Stepwise mutation of a minibinder against a Listeria leucine-rich repeat protein

Target sequence: TPSLTDISRMVTLCRKLSELDVSGLNTSSVTNMYAAFSNTNSLKELDISNFDTSSVTDMSYMFSYCTSLEELDLSTFDTSSVTNMGMMFNGCTALKSLYLDNFTTAKTMTDMF

Starting binder sequence: MRELFELYKKIMKEEYTEEDLDAKDKAIEKLEKEYGISASKFMIILFLLYQEVKGMGGLSEEEADKKFEELYEEAEKKYLN

A model of the two together, with the target as the first chain:
Amino acid sequence: TPSLTDISRMVTLCRKLSELDVSGLNTSSVTNMYAAFSNTNSLKELDISNFDTSSVTDMSYMFSYCTSLEELDLSTFDTSSVTNMGMMFNGCTALKSLYLDNFTTAKTMTDMF
Amino acid sequence: MRELFELYKKIMKEEYTEEDLDAKDKAIEKLEKEYGISASKFMIILFLLYQEVKGMGGLSEEEADKKFEELYEEAEKKYLN
């Protein structure tokens, strides 16, 4: 079916993937982004500005162990429906710049790291 | 391409070893180097097929595996190299 509701573990453990183009994905119906990009150890940049996160409830581990990622711009993310952000950036040891302008779920934000 | 498909299945079932991950690393590098195919596009295609099978509902794990194999073979014929 064309209605994508779950991108959990979409590219997990693609350790040598050096680039990733997700501009063609329609995420407007996605509720689960659990570990979608986890352990993509060679990815230095990721453009997910096209993602519609308004229906997402789970972002836990989304970028866990993206060990080469230097910048991540999540300013377009709508977190109003998110209930779990646990460990979103666990292991992001190269991350220098993280843009979270619209992150609003205060109780779960302290667990992101 | 067949190797990445088999490794994808092992990972989604959480039945993989470190040797499997090493093989996946090499297979991704080989796909990009030798065939000029974007590994990211290929992995996303595998993922979308996986989601298509899950969306069918009512399938046993064995039936879902068979359907995933069928969809993969069809997609492989369309996306040579």
């Amino acid at each position: 079916t064309p209605s994508l509701t779950d991108i959990s573990r979409m590219v997990t453990l693609c350790r040598k993937l050096s680039e990733l183009d997700v501009s063609g994905l329609n995420t407007s119906s996605v509720t689960n982004m659990y570990a979608a990009f986890s352990n993509t150890n060679s990815l230095k940049e990721l453009d997910i500005s096209n993602f519609d996160t308004s229906s997402v409830t789970d972002m836990s581990y989304m970028f866990s162990y993206c060990t080469s990622l230097e910048e991540l711009d999540l300013s377009t993310f709508d977190t109003s429906s998110v209930t779990n952000m646990g460990m979103m950036f666990n292991g992001c040891t190269a991350l220098k710049s993280l843009y979270l302008d619209n992150f609003t779920t205060a109780k779960t934000m302290t667990d992101m790291f | 391409m067949r190797e990445l498909f088999e490794l994808y299945k092992k990972i989604m079932k959480e039945e993989y070893t470190e040797e499997d991950l090493d093989a996946k690393d090499k297979a991704i590098e080989k796909l990009e180097k030798e065939y000029g195919i974007s590994a990211s596009k290929f992995m996303i295609i595998l993922f979308l097929l996986y989601q298509e099978v899950k969306g069918m509902g009512g399938l046993s794990e064995e039936e879902a595996d068979k359907k995933f194999e069928e969809l993969y073979e069809e997609a492989e014929k369309k996306y040579l190299n």

The target is a BspA family leucine-rich repeat surface protein from Listeria monocytogenes, possibly a single domain of it, and the site lies in loops near the start of its sequence. Helix 2 of the 81-residue binder runs along target Thr12 to Lys16, a stretch ending in two basic residues. Helix 3 meets the hydrophobic target residues Leu4, Ile7, Met10, Leu17 and Leu20. All structures and binding effects described here come from computation, not measurement. Each step mutates the best design so far, called the parent.

The first step, E29D, shortens a helix 2 glutamate that rests against target Lys16. Relative to the parent, predicted affinity is neither raised nor lowered, and the mutation is not kept. Asp29 has no lasting target contact, suggesting that the original one contributes little.

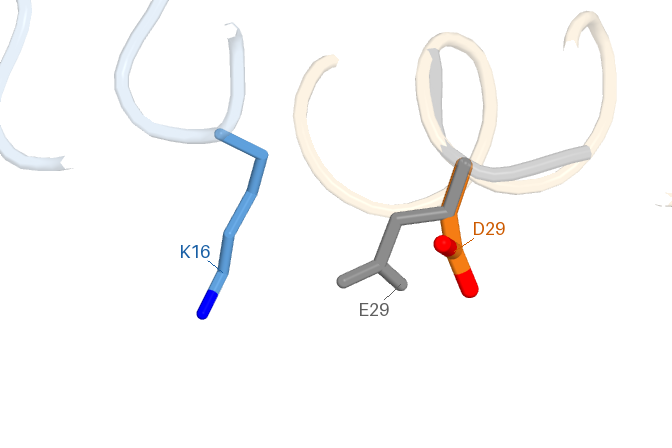
E29D near target Lys16, with the old side chain in gray, the new one in orange and the target residue in blue. The close-ups each come from a single predicted structure, whose polar contacts are dashed; only those that persist from model to model count as bonds in the text.

K30E reverses the charge of a helix 2 lysine that does not engage the target. This binder outperforms the parent in the prediction and replaces it. Glu30 makes no steady contact either, but binder Ile28 and Glu32 now reach target Leu17, and Glu32 hydrogen-bonds to the backbone of target Ser18, while binder Met43 leaves target Cys14. The benefit seems indirect, perhaps a better charge match to the basic stretch.

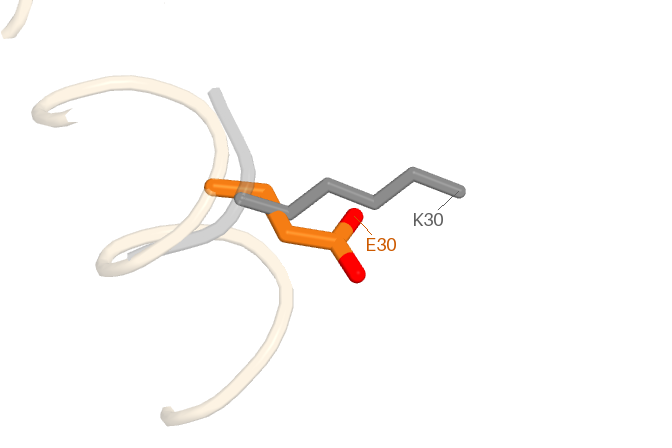
K30E, with no target residue close enough to be drawn.

L48F enlarges a helix 3 leucine that only grazes target Leu4. The mutation is predicted to preserve affinity and is not adopted. Phe48 lies against target Leu4 and Leu25, and binder Met43 regains target Cys14, but the extra packing brings no evident advantage.

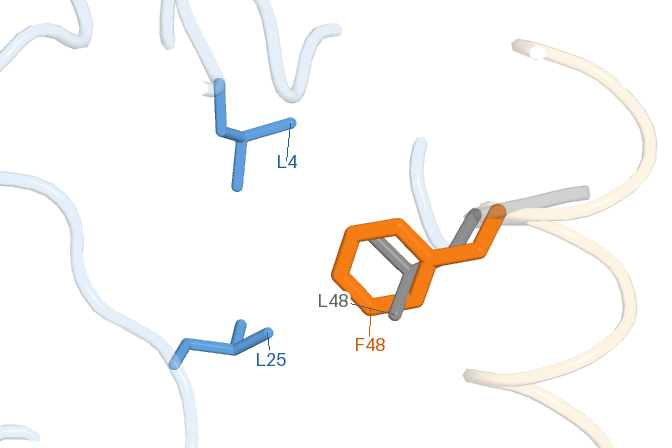
L48F with target Leu4 and Leu25.

Consider I11F/D25E. Ile11 in helix 1 touches target Leu13, while Asp25 in helix 2 lies against target Arg15 and Lys16, forming a salt bridge with the arginine. Predicted affinity is greatly lowered, and the pair is discarded. The variant cannot be placed reliably on the target. Either larger side chain might crowd the interface, but their effects cannot be separated.

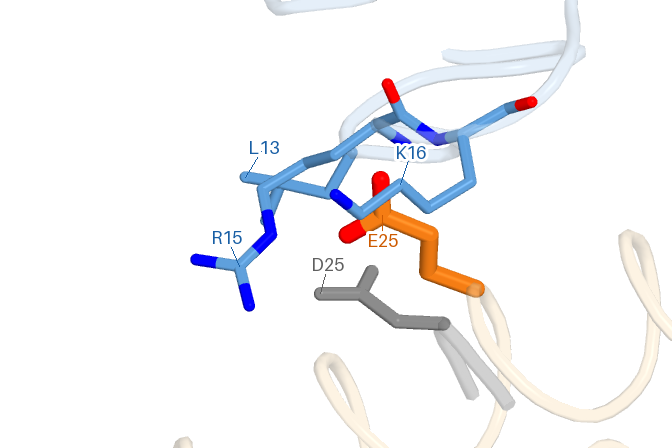
D25E laid onto the parent's pose, with target Leu13, Arg15 and Lys16.

Y8F/D22K alters helix 1 Tyr8, which brushes target Arg9 and Met10, and helix 2 Asp22, which forms a salt bridge with target Arg15. The variant is predicted to outperform the parent, and both mutations are carried forward. Phe8 has no stable contact and Lys22 scarcely reaches Arg15, yet binder Phe47, Leu48 and Gln51 gain packing against target Asp6, Leu25 and Leu4, respectively. Better seating of helix 3 may outweigh the lost salt bridge, although neither mutation can be credited alone.

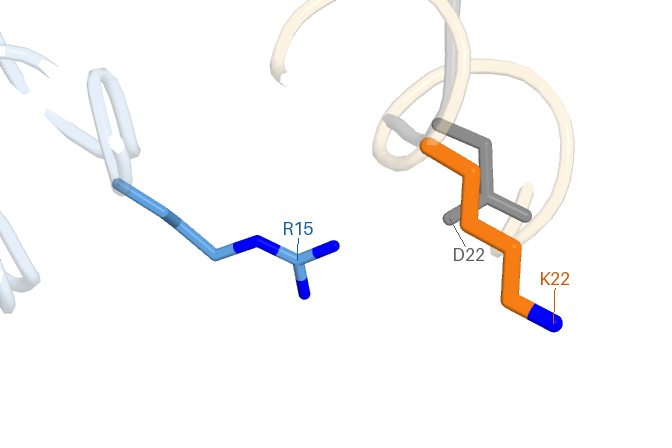
D22K beside target Arg15.

F47V removes a helix 3 ring that covers target Asp6, Ile7 and Met10. It is predicted to reduce affinity sharply and is rejected. Val47 retains only Met10, and binder Ile44 and Leu48 lose target Leu20 and Leu25, respectively. The ring probably both fills this patch and steadies the neighboring packing.

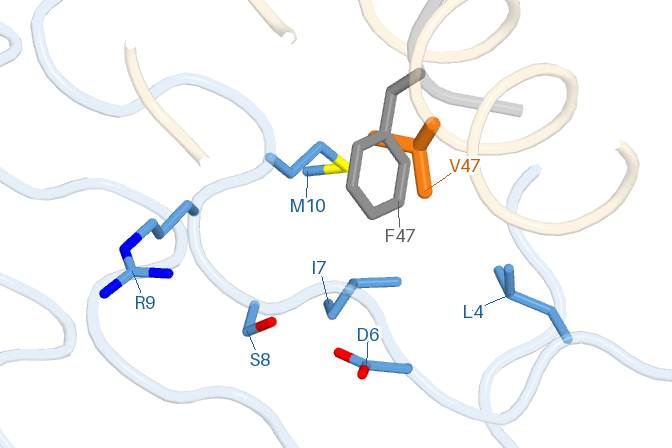
F47V with target Leu4 and Asp6 through Met10.

D25S/E32A removes two acids from helix 2. Asp25 pairs with target Arg15 and touches Lys16, while Glu32 rests on target Leu17 and hydrogen-bonds to Ser18 and the backbone of Ser18 and Glu19. Computed affinity falls steeply, and the parent stands. No dependable binding geometry emerges, plausibly because one or both polar anchors are needed.

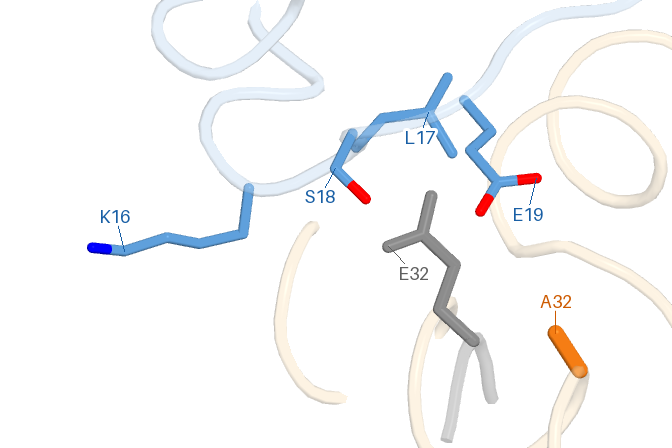
E32A laid onto the parent's pose, with target Lys16 through Glu19.

I45H replaces a helix 3 isoleucine that has no regular target partner. The modelled binder performs like the parent, which is retained. His45 also stays out of the interface, which may explain the tolerance, although binder Ile37 picks up target Leu20.

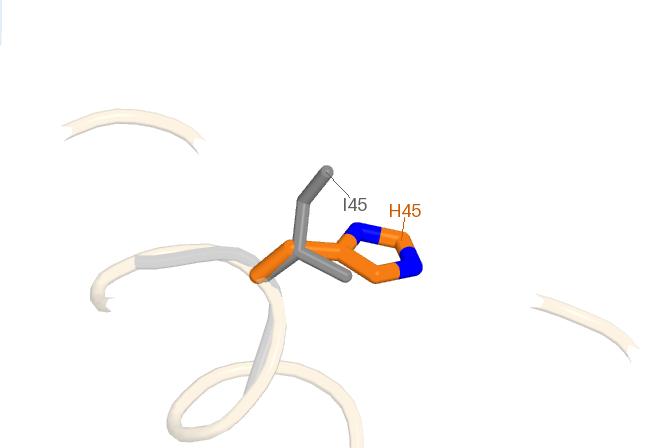
I45H, with no target residue within drawing range.

In K24N/F42Y, helix 2 Lys24 starts out touching target Cys14 and hydrogen-bonding to the backbone of target Thr12, whereas helix 3 Phe42 has no steady contact. The pair is predicted to preserve affinity and is set aside. Asn24 bonds instead to the backbone of target Leu13, possibly compensating, and Tyr42 remains unengaged. Binder Met12 gains a backbone hydrogen bond to target Arg9, and binder Ile44 trades target Val22 for Met10.

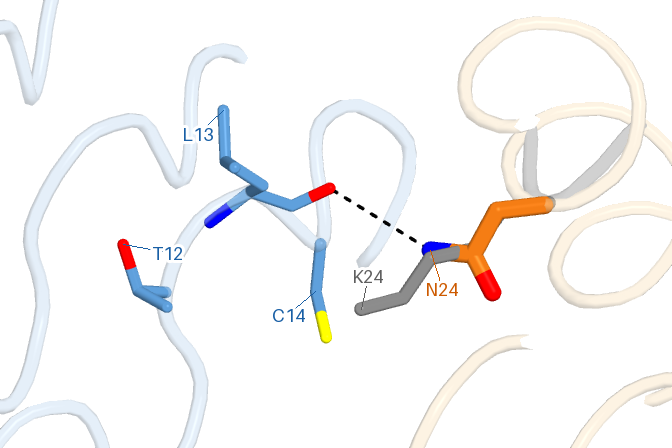
K24N with target Thr12, Leu13 and Cys14.

Consider G55A, which adds a methyl group at a helix 3 position lacking a consistent target contact. Expected affinity is essentially unchanged, so the glycine stays. Ala55 reaches target Pro2, a peripheral contact that is probably too small to matter.

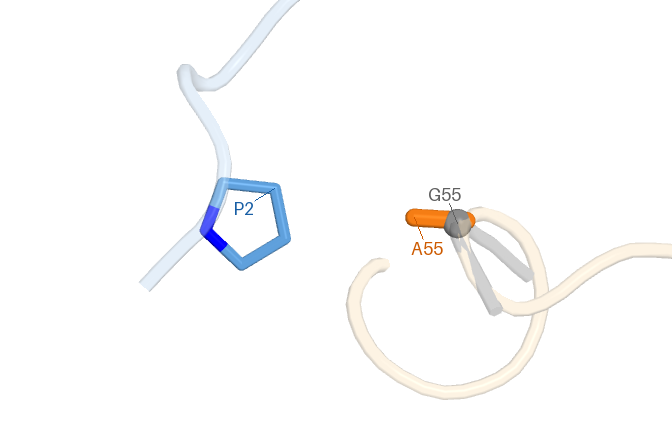
G55A beside target Pro2.

I11T/F47Y introduces hydroxyl groups at binder Ile11, which touches target Leu13, and binder Phe47, which covers target Asp6, Ile7 and Met10. This binder is predicted to underperform the parent by a wide margin and is dropped. Thr11 keeps Leu13. Tyr47 packs against target Ile7, Ser8 and Met10 and hydrogen-bonds to the backbone of Asp6 and Ser8, but binder Gln51 loses target Leu4 and Asp6. Burying either polar group may cost more than the new bonds return.

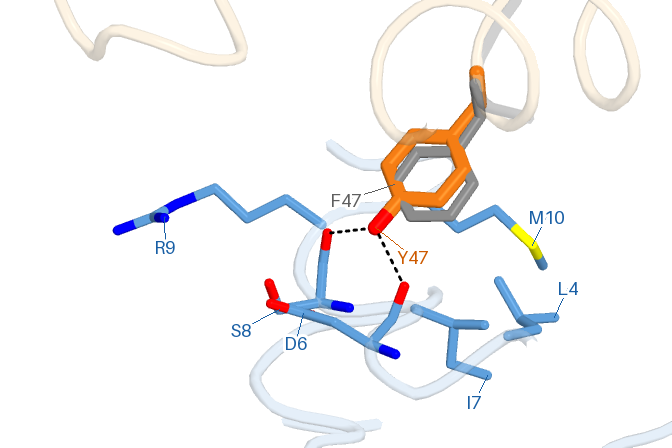
F47Y with target Leu4 and Asp6 through Met10.

D25E/Y50R lengthens binder Asp25, the salt-bridge partner of target Arg15, and replaces helix 3 Tyr50, which lightly touches target Arg9. The pair is predicted to reduce affinity greatly and is not kept. The bound arrangement is uncertain. Glutamate may be too long for position 25, or binder Arg50 may repel target Arg9.

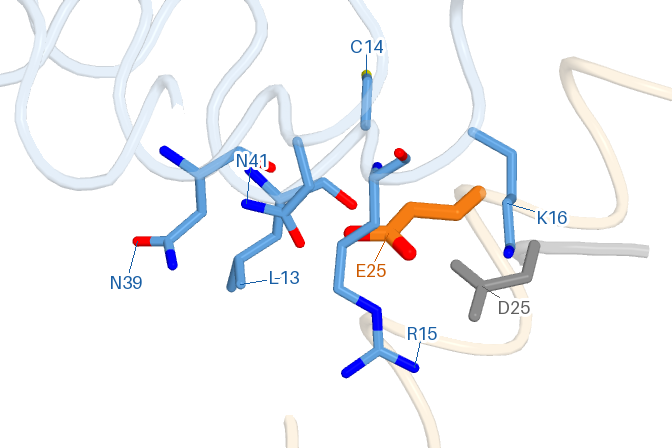
D25E laid onto the parent's pose, with target Leu13 through Lys16, Asn39 and Asn41.

F42Y alone adds a hydroxyl to binder Phe42, which lies outside the interface. Predicted affinity neither rises nor falls, and the parent is unchanged. Tyr42 finds no target partner, and binder Lys24 loses its bond to the backbone of target Thr12, suggesting that this bond is dispensable.

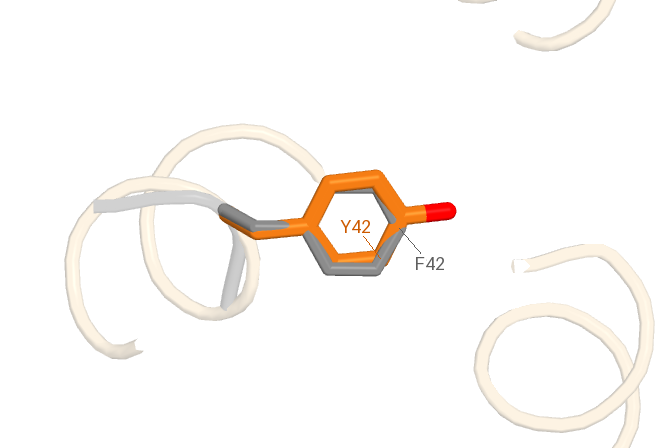
F42Y, with no target residue near enough to show.

E29A/F47V trims binder Glu29, which leans on target Lys16, and binder Phe47, which spans target Asp6, Ile7 and Met10. The variant falls far short of the parent in the computation and is rejected. Ala29 loses its contact, and Val47 again holds only Met10. Because F47V alone causes a large predicted loss, the missing ring is probably explanation enough.

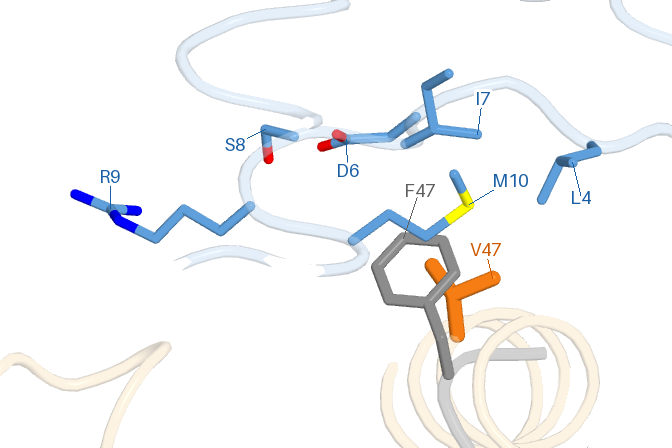
F47V facing target Leu4 and Asp6 through Met10.

K24N alone shortens the binder lysine that contacts target Thr12 and Cys14. Affinity is predicted to be preserved, and the parent remains. Asn24 again bonds to the backbone of target Leu13, while binder Ser40 loses target Leu17. The position appears to tolerate different arrangements.

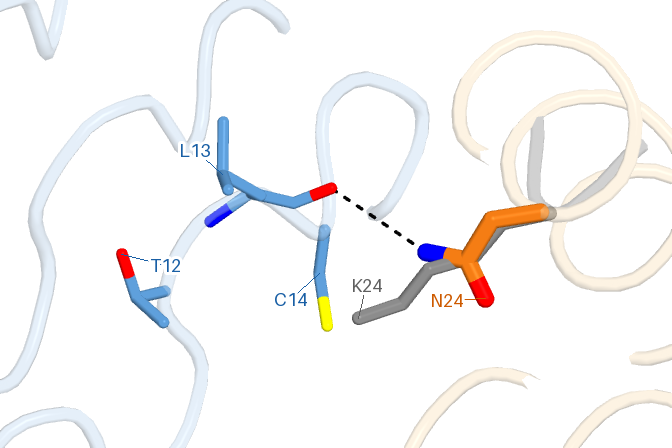
K24N beside target Thr12, Leu13 and Cys14.

Consider E14Y/K24A. Glu14, in a binder loop, forms a salt bridge with target Arg9, and binder Lys24 contacts target Thr12 and Cys14. Modelled affinity stays about level, and neither mutation is adopted. Tyr14 packs against Arg9 and hydrogen-bonds to it, while Ala24 loses touch with the target. Binder Ile11 gains a backbone hydrogen bond to Arg9, and binder Ile44 shifts from target Val22 to Met10. The gains may offset the losses, or both may be minor.

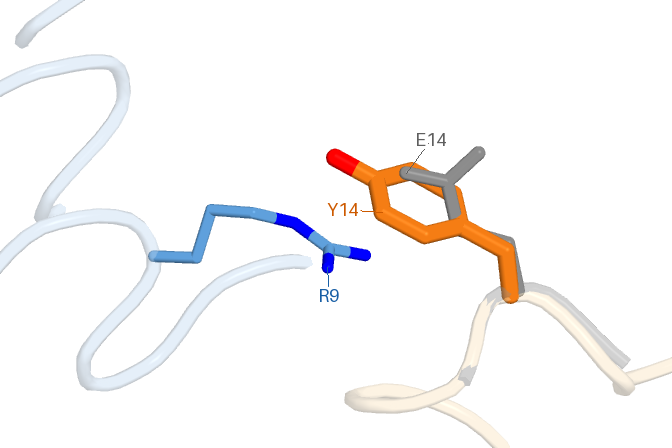
E14Y beside target Arg9.

I11L/E32Q reshapes binder Ile11, next to target Leu13, and neutralizes binder Glu32, which engages target Leu17 through Glu19. This binder is predicted to underperform the parent and is discarded. Leu11 keeps Leu13, and Gln32 retains Leu17 and Ser18 but bonds to the target backbone at Lys16 instead of Glu19. Binder Phe47, Leu48 and Gln51 lose target Asp6, Leu25 and Leu4, respectively, so either mutation may unsettle helix 3.

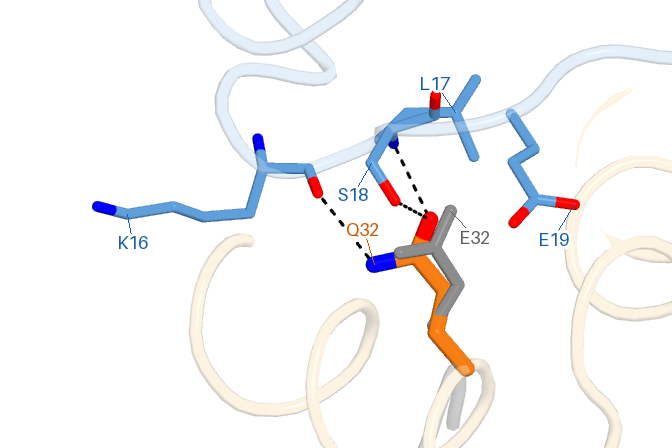
E32Q with target Lys16 through Glu19.

The best design overall carries Y8F/D22K/K30E. It is predicted to bind far better than the starting binder, and its interface is modelled with confidence.

Final binder sequence: MRELFELFKKIMKEEYTEEDLKAKDKAIEELEKEYGISASKFMIILFLLYQEVKGMGGLSEEEADKKFEELYEEAEKKYLN

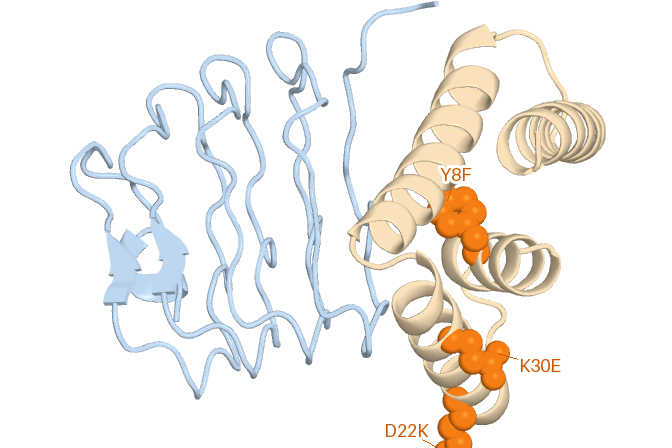
The final complex, with the target in pale blue, the binder in pale orange and the side chains that differ from the start as orange spheres.

The predictions favor a binder that combines hydrophobic packing from helix 3 with polar anchors from helix 2. The clearest preference is for a large nonpolar side chain, phenylalanine, at binder position 47 over target Asp6, Ile7 and Met10. Beside it, binder Ile44, Leu48 and Gln51 cover target Leu20, Val22, Leu25 and Leu4. On helix 2, the favored residues are a short acid, Asp25, against target Arg15, and Glu32 along the backbone of target Ser18 and Glu19, although both preferences are inferred from double mutants. Binder Glu30 and the Phe8/Lys22 pair help while making little direct contact, and binder positions 14, 24, 29, 42, 45, 48 and 55 each tolerate some change without gain.

The predictions argue against shrinking binder Phe47 and, less conclusively, against lengthening Asp25, neutralizing either anchoring acid, or adding hydroxyl groups at positions 11 and 47 together. An extra contact does not by itself raise predicted affinity for this target.